# Tuning an antibody Fv against a CsbD family protein

The surface this Fv covered on its target, a CsbD family protein, spanned neighboring helices and a connecting loop with several aspartates in and around it. All structures and binding effects were computed, and none was tested experimentally.

Target: MNWDQVKGKWKEYSGKIQSEWGDLTDDEVAEVNGDRRALEGKIQSKYGKSKEEAEREVDDFLSRH

Starting Fv: VH: QVQLVESGGGVVRPGRSLRLSCAASGFTFSSYNMNWVRQAPGKGLEWVAYITKKEDWDYYRDSVKGRFTISRDDSKNTLYLQMNSLRTEDTAVYYCARGAKIEGGVIVNNKIMDVWGLGTTVTVSS VL: DIVMTQSPLSLSVTPGEPASISCRSSQSLLSRNGINYLDWYLQKPGHSPQLLIYLASNRFSGVPDRFSGSGSGTEYTLKISRVEAEDVGVYYCMQTLRRPRTFGQGTKLEIK

The predicted pose of the binder on its target:
Amino acid sequence: MNWDQVKGKWKEYSGKIQSEWGDLTDDEVAEVNGDRRALEGKIQSKYGKSKEEAEREVDDFLSRH
Amino acid sequence: QVQLVESGGGVVRPGRSLRLSCAASGFTFSSYNMNWVRQAPGKGLEWVAYITKKEDWDYYRDSVKGRFTISRDDSKNTLYLQMNSLRTEDTAVYYCARGAKIEGGVIVNNKIMDVWGLGTTVTVSS
Amino acid sequence: DIVMTQSPLSLSVTPGEPASISCRSSQSLLSRNGINYLDWYLQKPGHSPQLLIYLASNRFSGVPDRFSGSGSGTEYTLKISRVEAEDVGVYYCMQTLRRPRTFGQGTKLEIK
Repeated sequence: MNWDQVKGKWKEYSGKIQSEWGDLTDDEVAEVNGDRRALEGKIQSKYGKSKEEAEREVDDFLSRH
Repeated sequence: QVQLVESGGGVVRPGRSLRLSCAASGFTFSSYNMNWVRQAPGKGLEWVAYITKKEDWDYYRDSVKGRFTISRDDSKNTLYLQMNSLRTEDTAVYYCARGAKIEGGVIVNNKIMDVWGLGTTVTVSS
Repeated sequence: DIVMTQSPLSLSVTPGEPASISCRSSQSLLSRNGINYLDWYLQKPGHSPQLLIYLASNRFSGVPDRFSGSGSGTEYTLKISRVEAEDVGVYYCMQTLRRPRTFGQGTKLEIK
């Protein structure tokens, strides 16, 4: 899938997002609110990842769903 | 004291609607995520739905999506569960539960439920 | 959905003796950050549930130190070092790593 599909149905896909990055709290997932850069930022801060690593994780997620 | 009190349960026929309320007191309701959990007669616990503080976000178990709506009114310190198109399998005691704010140098975790209401009984039968 | 399986389903214990309740998950509850997203609740007869242990091993405020939690991955244990009459009820484990959040089926603790 692509991010436009996730963004358009954020409430529906947020469950899959939180299951993928299970250390994100309910509040952190809500703060993403369909914004890909916000998700990448949460991945960076929560898991100690670089910007490029976070981008790859999101790309990998999209390729698997 | 911190307290949650549910109301609005009753006996209804399948296909009808009920609205549950959960009155909160003794804490800053608007600062907490809230949950509904149910327990069918003689059965275990089943998580139903949550809503984040400021009502920006909600999430439901699949079996109630499209039929149940969780909401909150922070000015009234009240959590709601609107239950439409009720089925016999929705028969249960319904608890509201507060998402915890556990701090202690490890993790703030609001996925767990530290305060529970007394429950209100919903019976859906012919 | 992650299936949570408790054993035993019922337990009868002499007061003062230890008790042990097991919880197994169909998928690992150990997160990438090394956190085990497994909690324990107690529902006393006629009451609503109460939190006992969070994140596998942390006792919630006010819970007696005779309660302890351990485990990682797919296997978790709640132990009571000396069972008291007030410990009677149904114990539930719950996972919060993946949506939907799921409970085990419960373990009923009774006094002999």

H: and L: mark the binder's heavy and light chains, and unprefixed residues are the target's. Numbering is sequential along each chain.

## Round 1

Replacing I to P at position L:35, Y to I at L:37 and R to S at L:99 sharply decreased predicted affinity. L:I35 had only grazed D23, but L:Y37 had hydrogen-bonded to it, and L:R99 to S14, Q18 and S19. The variant could not be placed reliably, so its contacts were unknown.

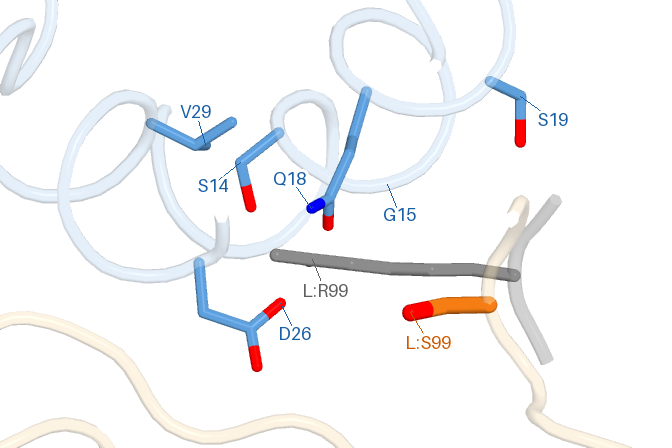
R to S at L:99, overlaid on the earlier pose near S14, Q18 and S19, with the old side chain gray, the new one orange and target residues blue. Here and below, any dashes link polar atoms that lie close in one sampled model; the text counts only contacts that most of the models share.

## Round 2

W to Y at position H:57 was predicted to bind more strongly than the baseline. Tryptophan had lain against W10, K11, S14 and A30. Tyrosine gave up S14 but hydrogen-bonded to W10 and N33, suggesting that a hydroxyl-tipped ring suited this partly polar patch. It was carried forward.

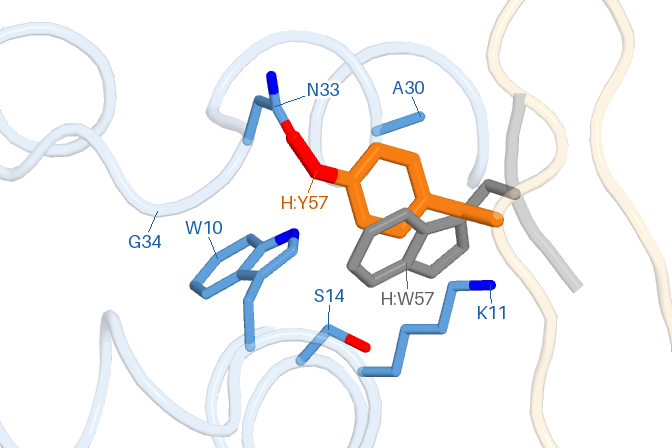
W to Y at H:57 beside W10, K11, A30 and N33.

## Round 3

The computed outcome for Y to W at position H:59, K to R at H:111 and Y to F at L:37 was a gain. Arginine, with its extra donors, bonded to the backbone of both G22 and L24, where lysine had reached only G22. L:F37 lost the D23 hydrogen bond, and H:W59 made no lasting contact. All three were kept, their individual contributions unresolved.

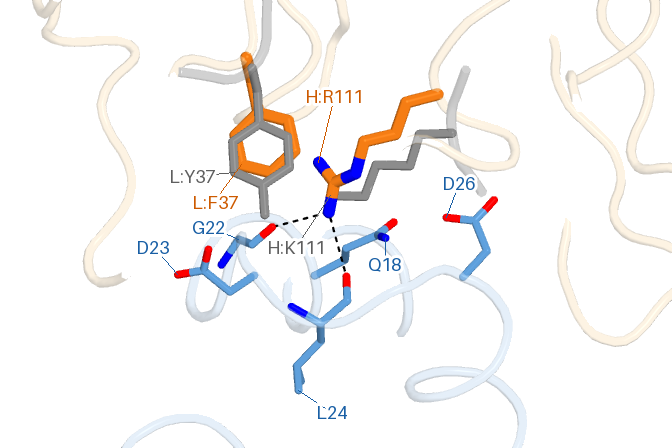
K to R at H:111 and Y to F at L:37 around G22, D23 and L24.

## Round 4

With N to I at position H:110, R to Q at H:111 and R to N at L:32, estimated affinity was far below the baseline's. No dependable pose emerged. Removing two positive charges from an acidic site, including L:R32's salt bridge to E57, was a plausible cause.

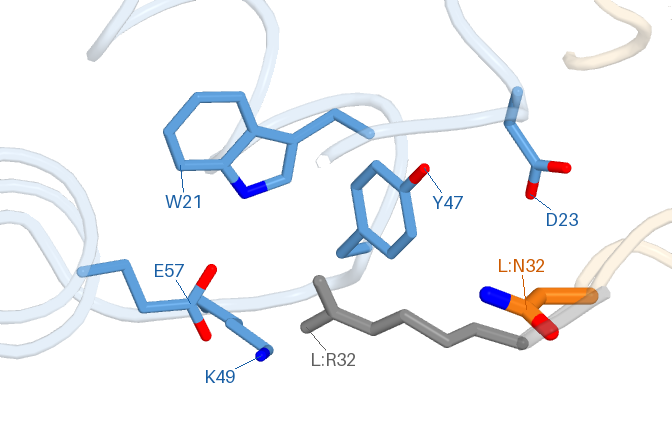
R to N at L:32 near D23, Y47 and E57.

## Round 5

For I to R at position H:107, R to V at L:32 and L to N at L:97, the prediction was greatly weakened binding. The original side chains had rested against D23, Y47 and G22, respectively. The new pose was uncertain, though valine could not have preserved the E57 salt bridge.

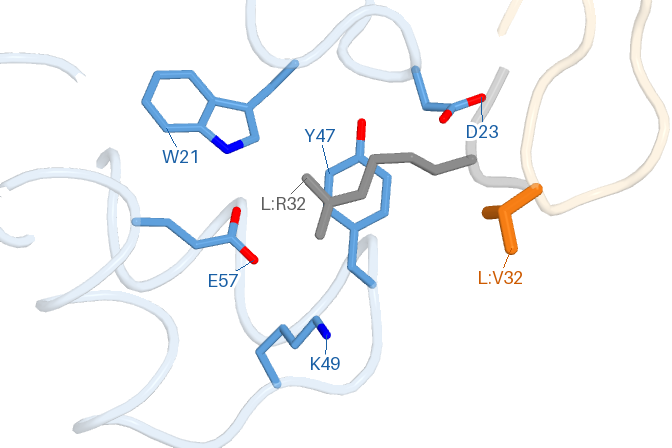
R to V at L:32, overlaid on the earlier pose near Y47 and E57.

## Round 6

The variant with Y to N at position H:57, V to Y at H:106 and L to S at L:97 had weaker modeled binding than the baseline. There, H:Y57 had packed against K11, S14 and V29 and bonded to Q18 and D26; asparagine offered only a bond to S14. L:S97 lost G22, and H:Y106 merely brushed K46. Reduced packing probably contributed.

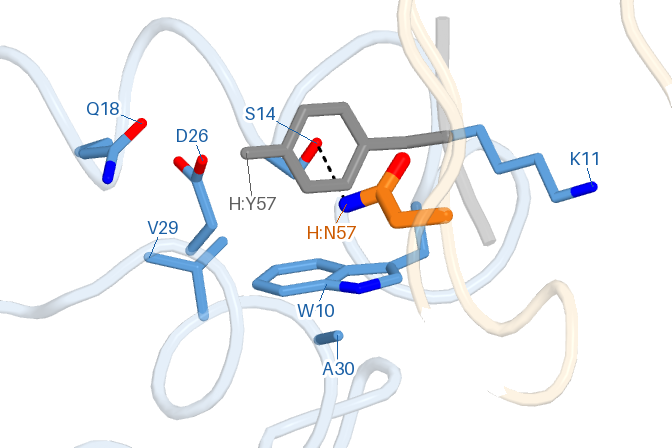
Y to N at H:57 among K11, S14, Q18 and D26.

## Round 7

Together, I to N at position H:107 and R to S at L:101 lowered predicted affinity. H:107 traded packing against D23 for a hydrogen bond to E28, while L:101 lost its Q18 bond and D26 salt bridge. H:R111 picked up D26 but released the loop backbone, apparently a poor exchange.

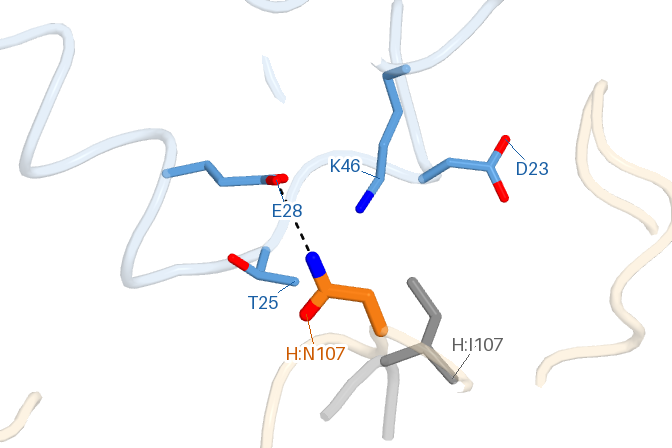
I to N at H:107 near D23, T25 and E28.

## Round 8

Against the baseline, K to R at position H:53, A to G at H:100 and R to M at L:99 came out stronger in the prediction. H:R53 retained the D27 salt bridge, and H:100 still made no steady contact. L:M99 surrendered arginine's D26 bridge and bonded to Q18 through its own backbone.

Elsewhere, H:W59 gained a bond to S14 and L:R32 a bridge to E20, so the benefit may have come from a wider resettling. All three replacements entered the baseline.

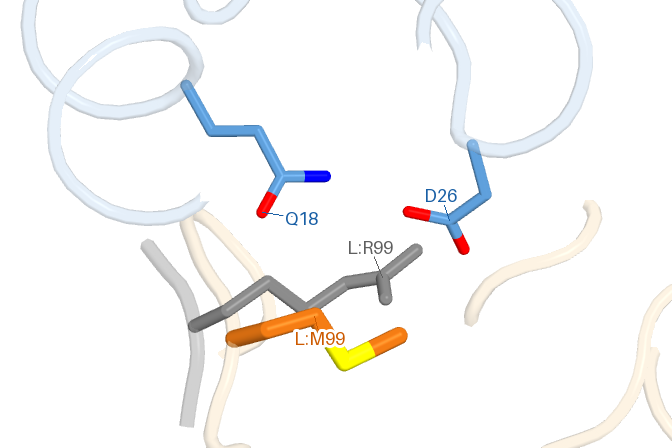
R to M at L:99 near Q18 and D26, with the old binder overlaid on the new pose.

## Round 9

The modeled result of Y to W at position H:57, F to Y at L:37 and L to V at L:97 was a large loss. H:W57 left W10, K11 and N33 for S14, Q18, D26 and V29, and the shorter L:V97 barely reached G22. L:Y37 recovered its D23 hydrogen bond, which did not rescue the combination.

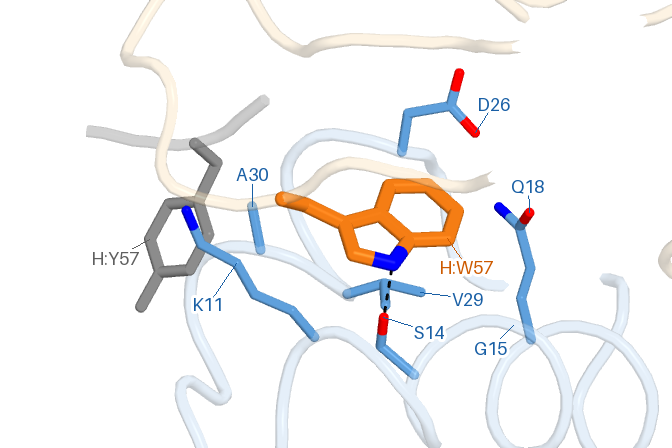
Y to W at H:57 beside S14, Q18, D26 and V29.

## Round 10

With F to L at position H:29 and E to D at H:55, affinity was estimated to be higher than the baseline's. Neither position steadily touched the target before or after, so direct contacts did not explain it. H:W59 gained packing against D26 and A30, possibly an indirect effect. Both replacements were kept.

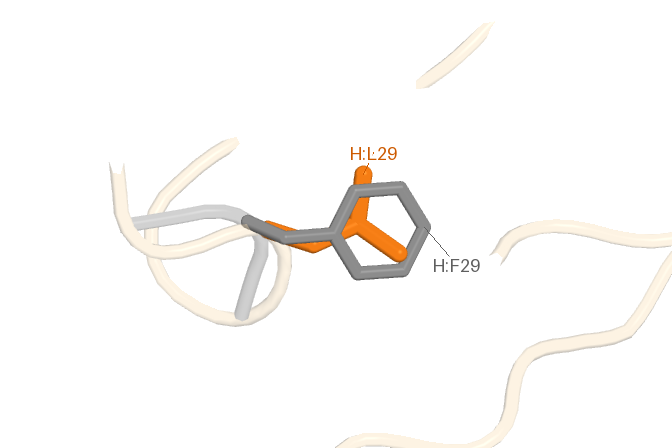
F to L at H:29, with no target residue near enough to draw.

## Round 11

For R to K at position L:98, the computed call was much weaker binding. Arginine had bonded to S19 and the G15 backbone while lying against G15 and Q18; lysine only packed against S19. Since the charge was unchanged, the flat guanidinium group and its multiple donors were probably what mattered.

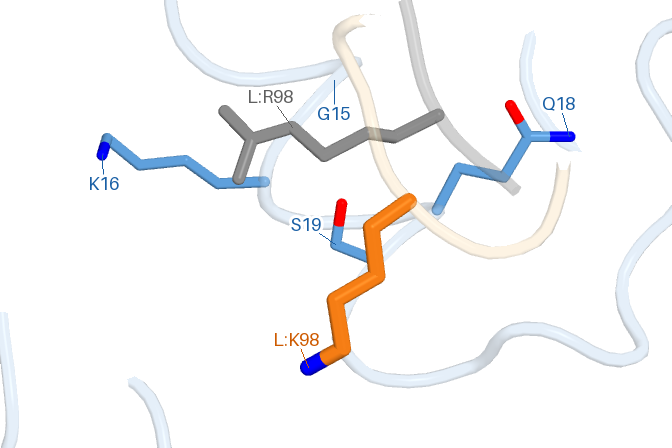
R to K at L:98 beside G15, Q18 and S19.

## Round 12

Taken alone, Y to W at position H:57 gave far weaker predicted binding than the baseline. Tryptophan covered the same patch plus W10, but lacked tyrosine's hydrogen bond to N33. H:D58 lost its backbone bond to K11, and H:W59 its packing against D26 and V29, suggesting that the bulkier ring disturbed its neighbors.

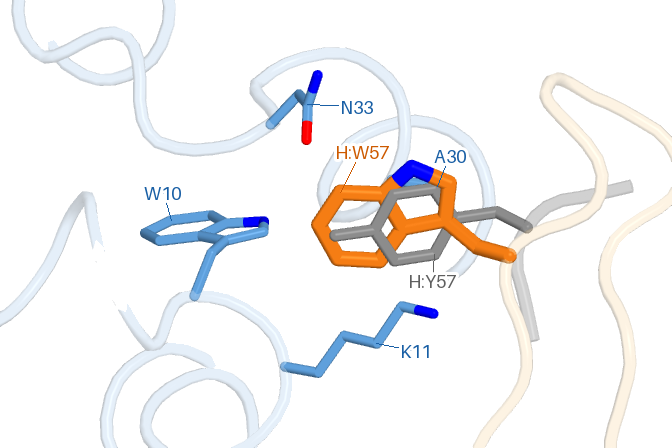
Y to W at H:57 against W10, K11, A30 and N33.

## Round 13

The replacements T to R at position H:52, W to H at H:59 and N to H at L:33 greatly decreased modeled affinity. H:R52 reached S14, D26 and A30, which H:59 vacated, and L:H33 added contacts with K46. The pose shifted, however, and H:N33 lost D27 while H:Y50 lost D26. The new contacts seemed to come at the expense of established ones.

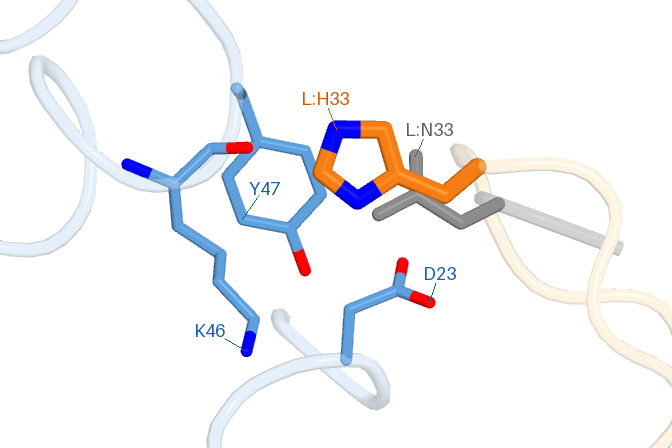
N to H at L:33 near D23, K46 and Y47.

## Round 14

Compared with the baseline, D to E at position H:58, I to Y at H:107 and R to L at L:101 were together predicted to be far weaker. H:D58 had formed a salt bridge with K11, and L:R101 with D26, which leucine could not replicate. Without a trustworthy pose, the cause stayed uncertain.

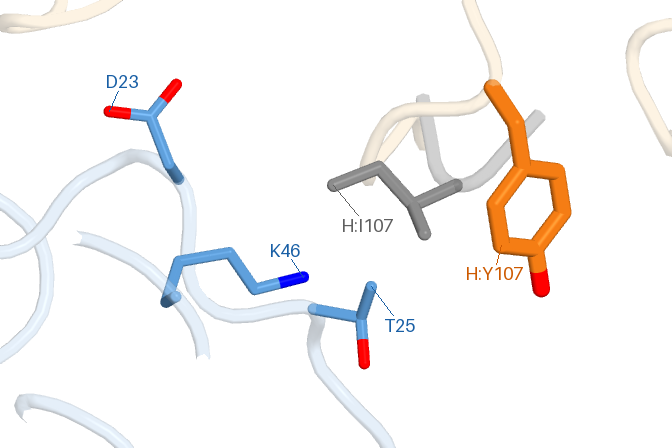
I to Y at H:107, overlaid on the earlier pose near D23, T25 and K46.

## Round 15

The predicted outcome for W to Y at position H:59, R to H at L:98 and R to L at L:101 was a heavy loss. H:Y59 kept the S14 bond but not tryptophan's broad packing, L:H98 only skimmed S19, and L:L101 lost D26. Any of these could have contributed.

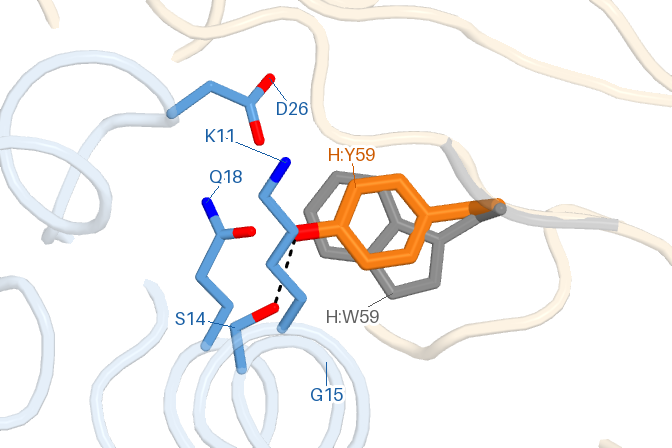
W to Y at H:59 near S14 and D26, with the old binder overlaid on the new pose.

## Round 16

With D to E at position H:58 and L to V at L:97, estimated affinity fell far below the baseline's. Glutamate lost both the salt bridge and the backbone bond to K11, and valine hardly touched S19 and G22, where leucine had packed. Side-chain length appeared to matter even with the chemistry conserved.

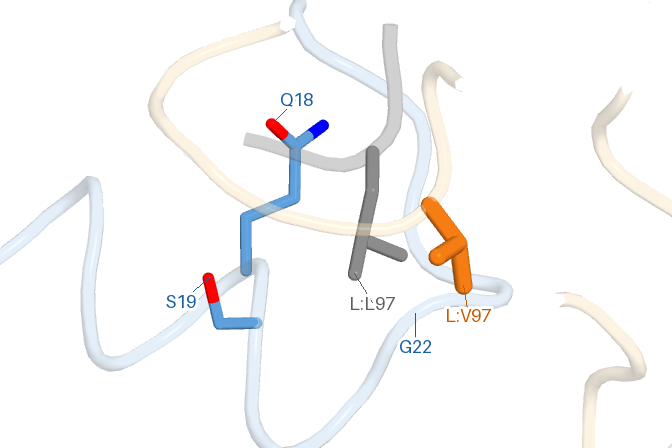
L to V at L:97 beside Q18, S19 and G22.

## Round 17

For T to V at position H:52, W to Y at H:59 and R to D at L:101, the prediction was severely weakened binding. No reliable pose was found. Aspartate may have repelled D26, arginine's former partner, and the smaller ring at H:59 may have cost packing.

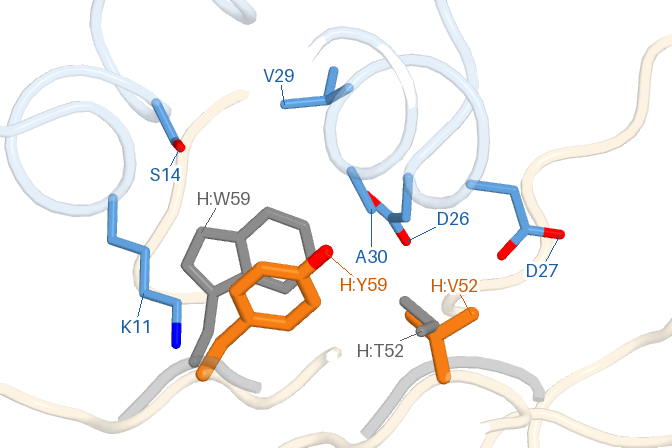
W to Y at H:59 and T to V at H:52, overlaid on the earlier pose near S14, D26 and A30.

## The resulting design and what the target wanted

The round 10 design was the best overall, with a confidently modeled interface and far better predicted binding than the start.

Final Fv: VH: QVQLVESGGGVVRPGRSLRLSCAASGFTLSSYNMNWVRQAPGKGLEWVAYITRKDDYDWYRDSVKGRFTISRDDSKNTLYLQMNSLRTEDTAVYYCARGGKIEGGVIVNNRIMDVWGLGTTVTVSS VL: DIVMTQSPLSLSVTPGEPASISCRSSQSLLSRNGINFLDWYLQKPGHSPQLLIYLASNRFSGVPDRFSGSGSGTEYTLKISRVEAEDVGVYYCMQTLRMPRTFGQGTKLEIK

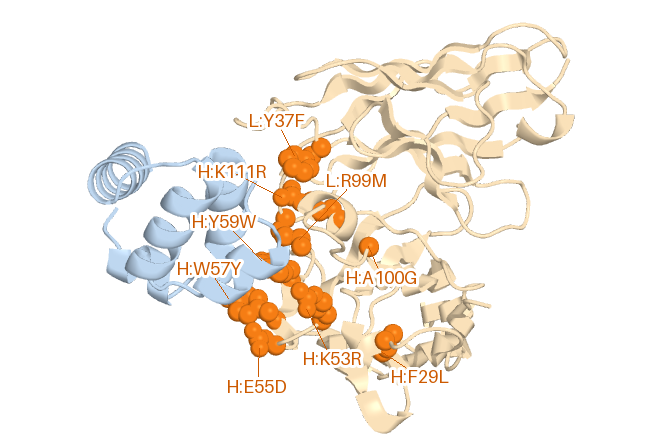
The final complex, with the target pale blue, the binder pale orange and side chains differing from the start as orange spheres.

The predictions favored arginines facing the target's acids: H:53 at D27, L:101 at D26, and L:32 at E20 and E57. Arginine also supplied hydrogen bonds to the target backbone from H:111 and L:98, while the small polar L:S31 and L:N33 held D23.

Along the helices, they favored tyrosine at H:57, a short acid at H:58 for K11 and tryptophan's broad ring at H:59, with leucine at L:97 covering S19 and G22. Only the preferences for H:Y57 and L:R98 were isolated by single replacements; the rest were inferred from contacts and grouped changes.

The predictions argued against removing or reversing those positive charges, shrinking the packing residues, or assuming that conservative swaps such as R to K and Y to W were safe.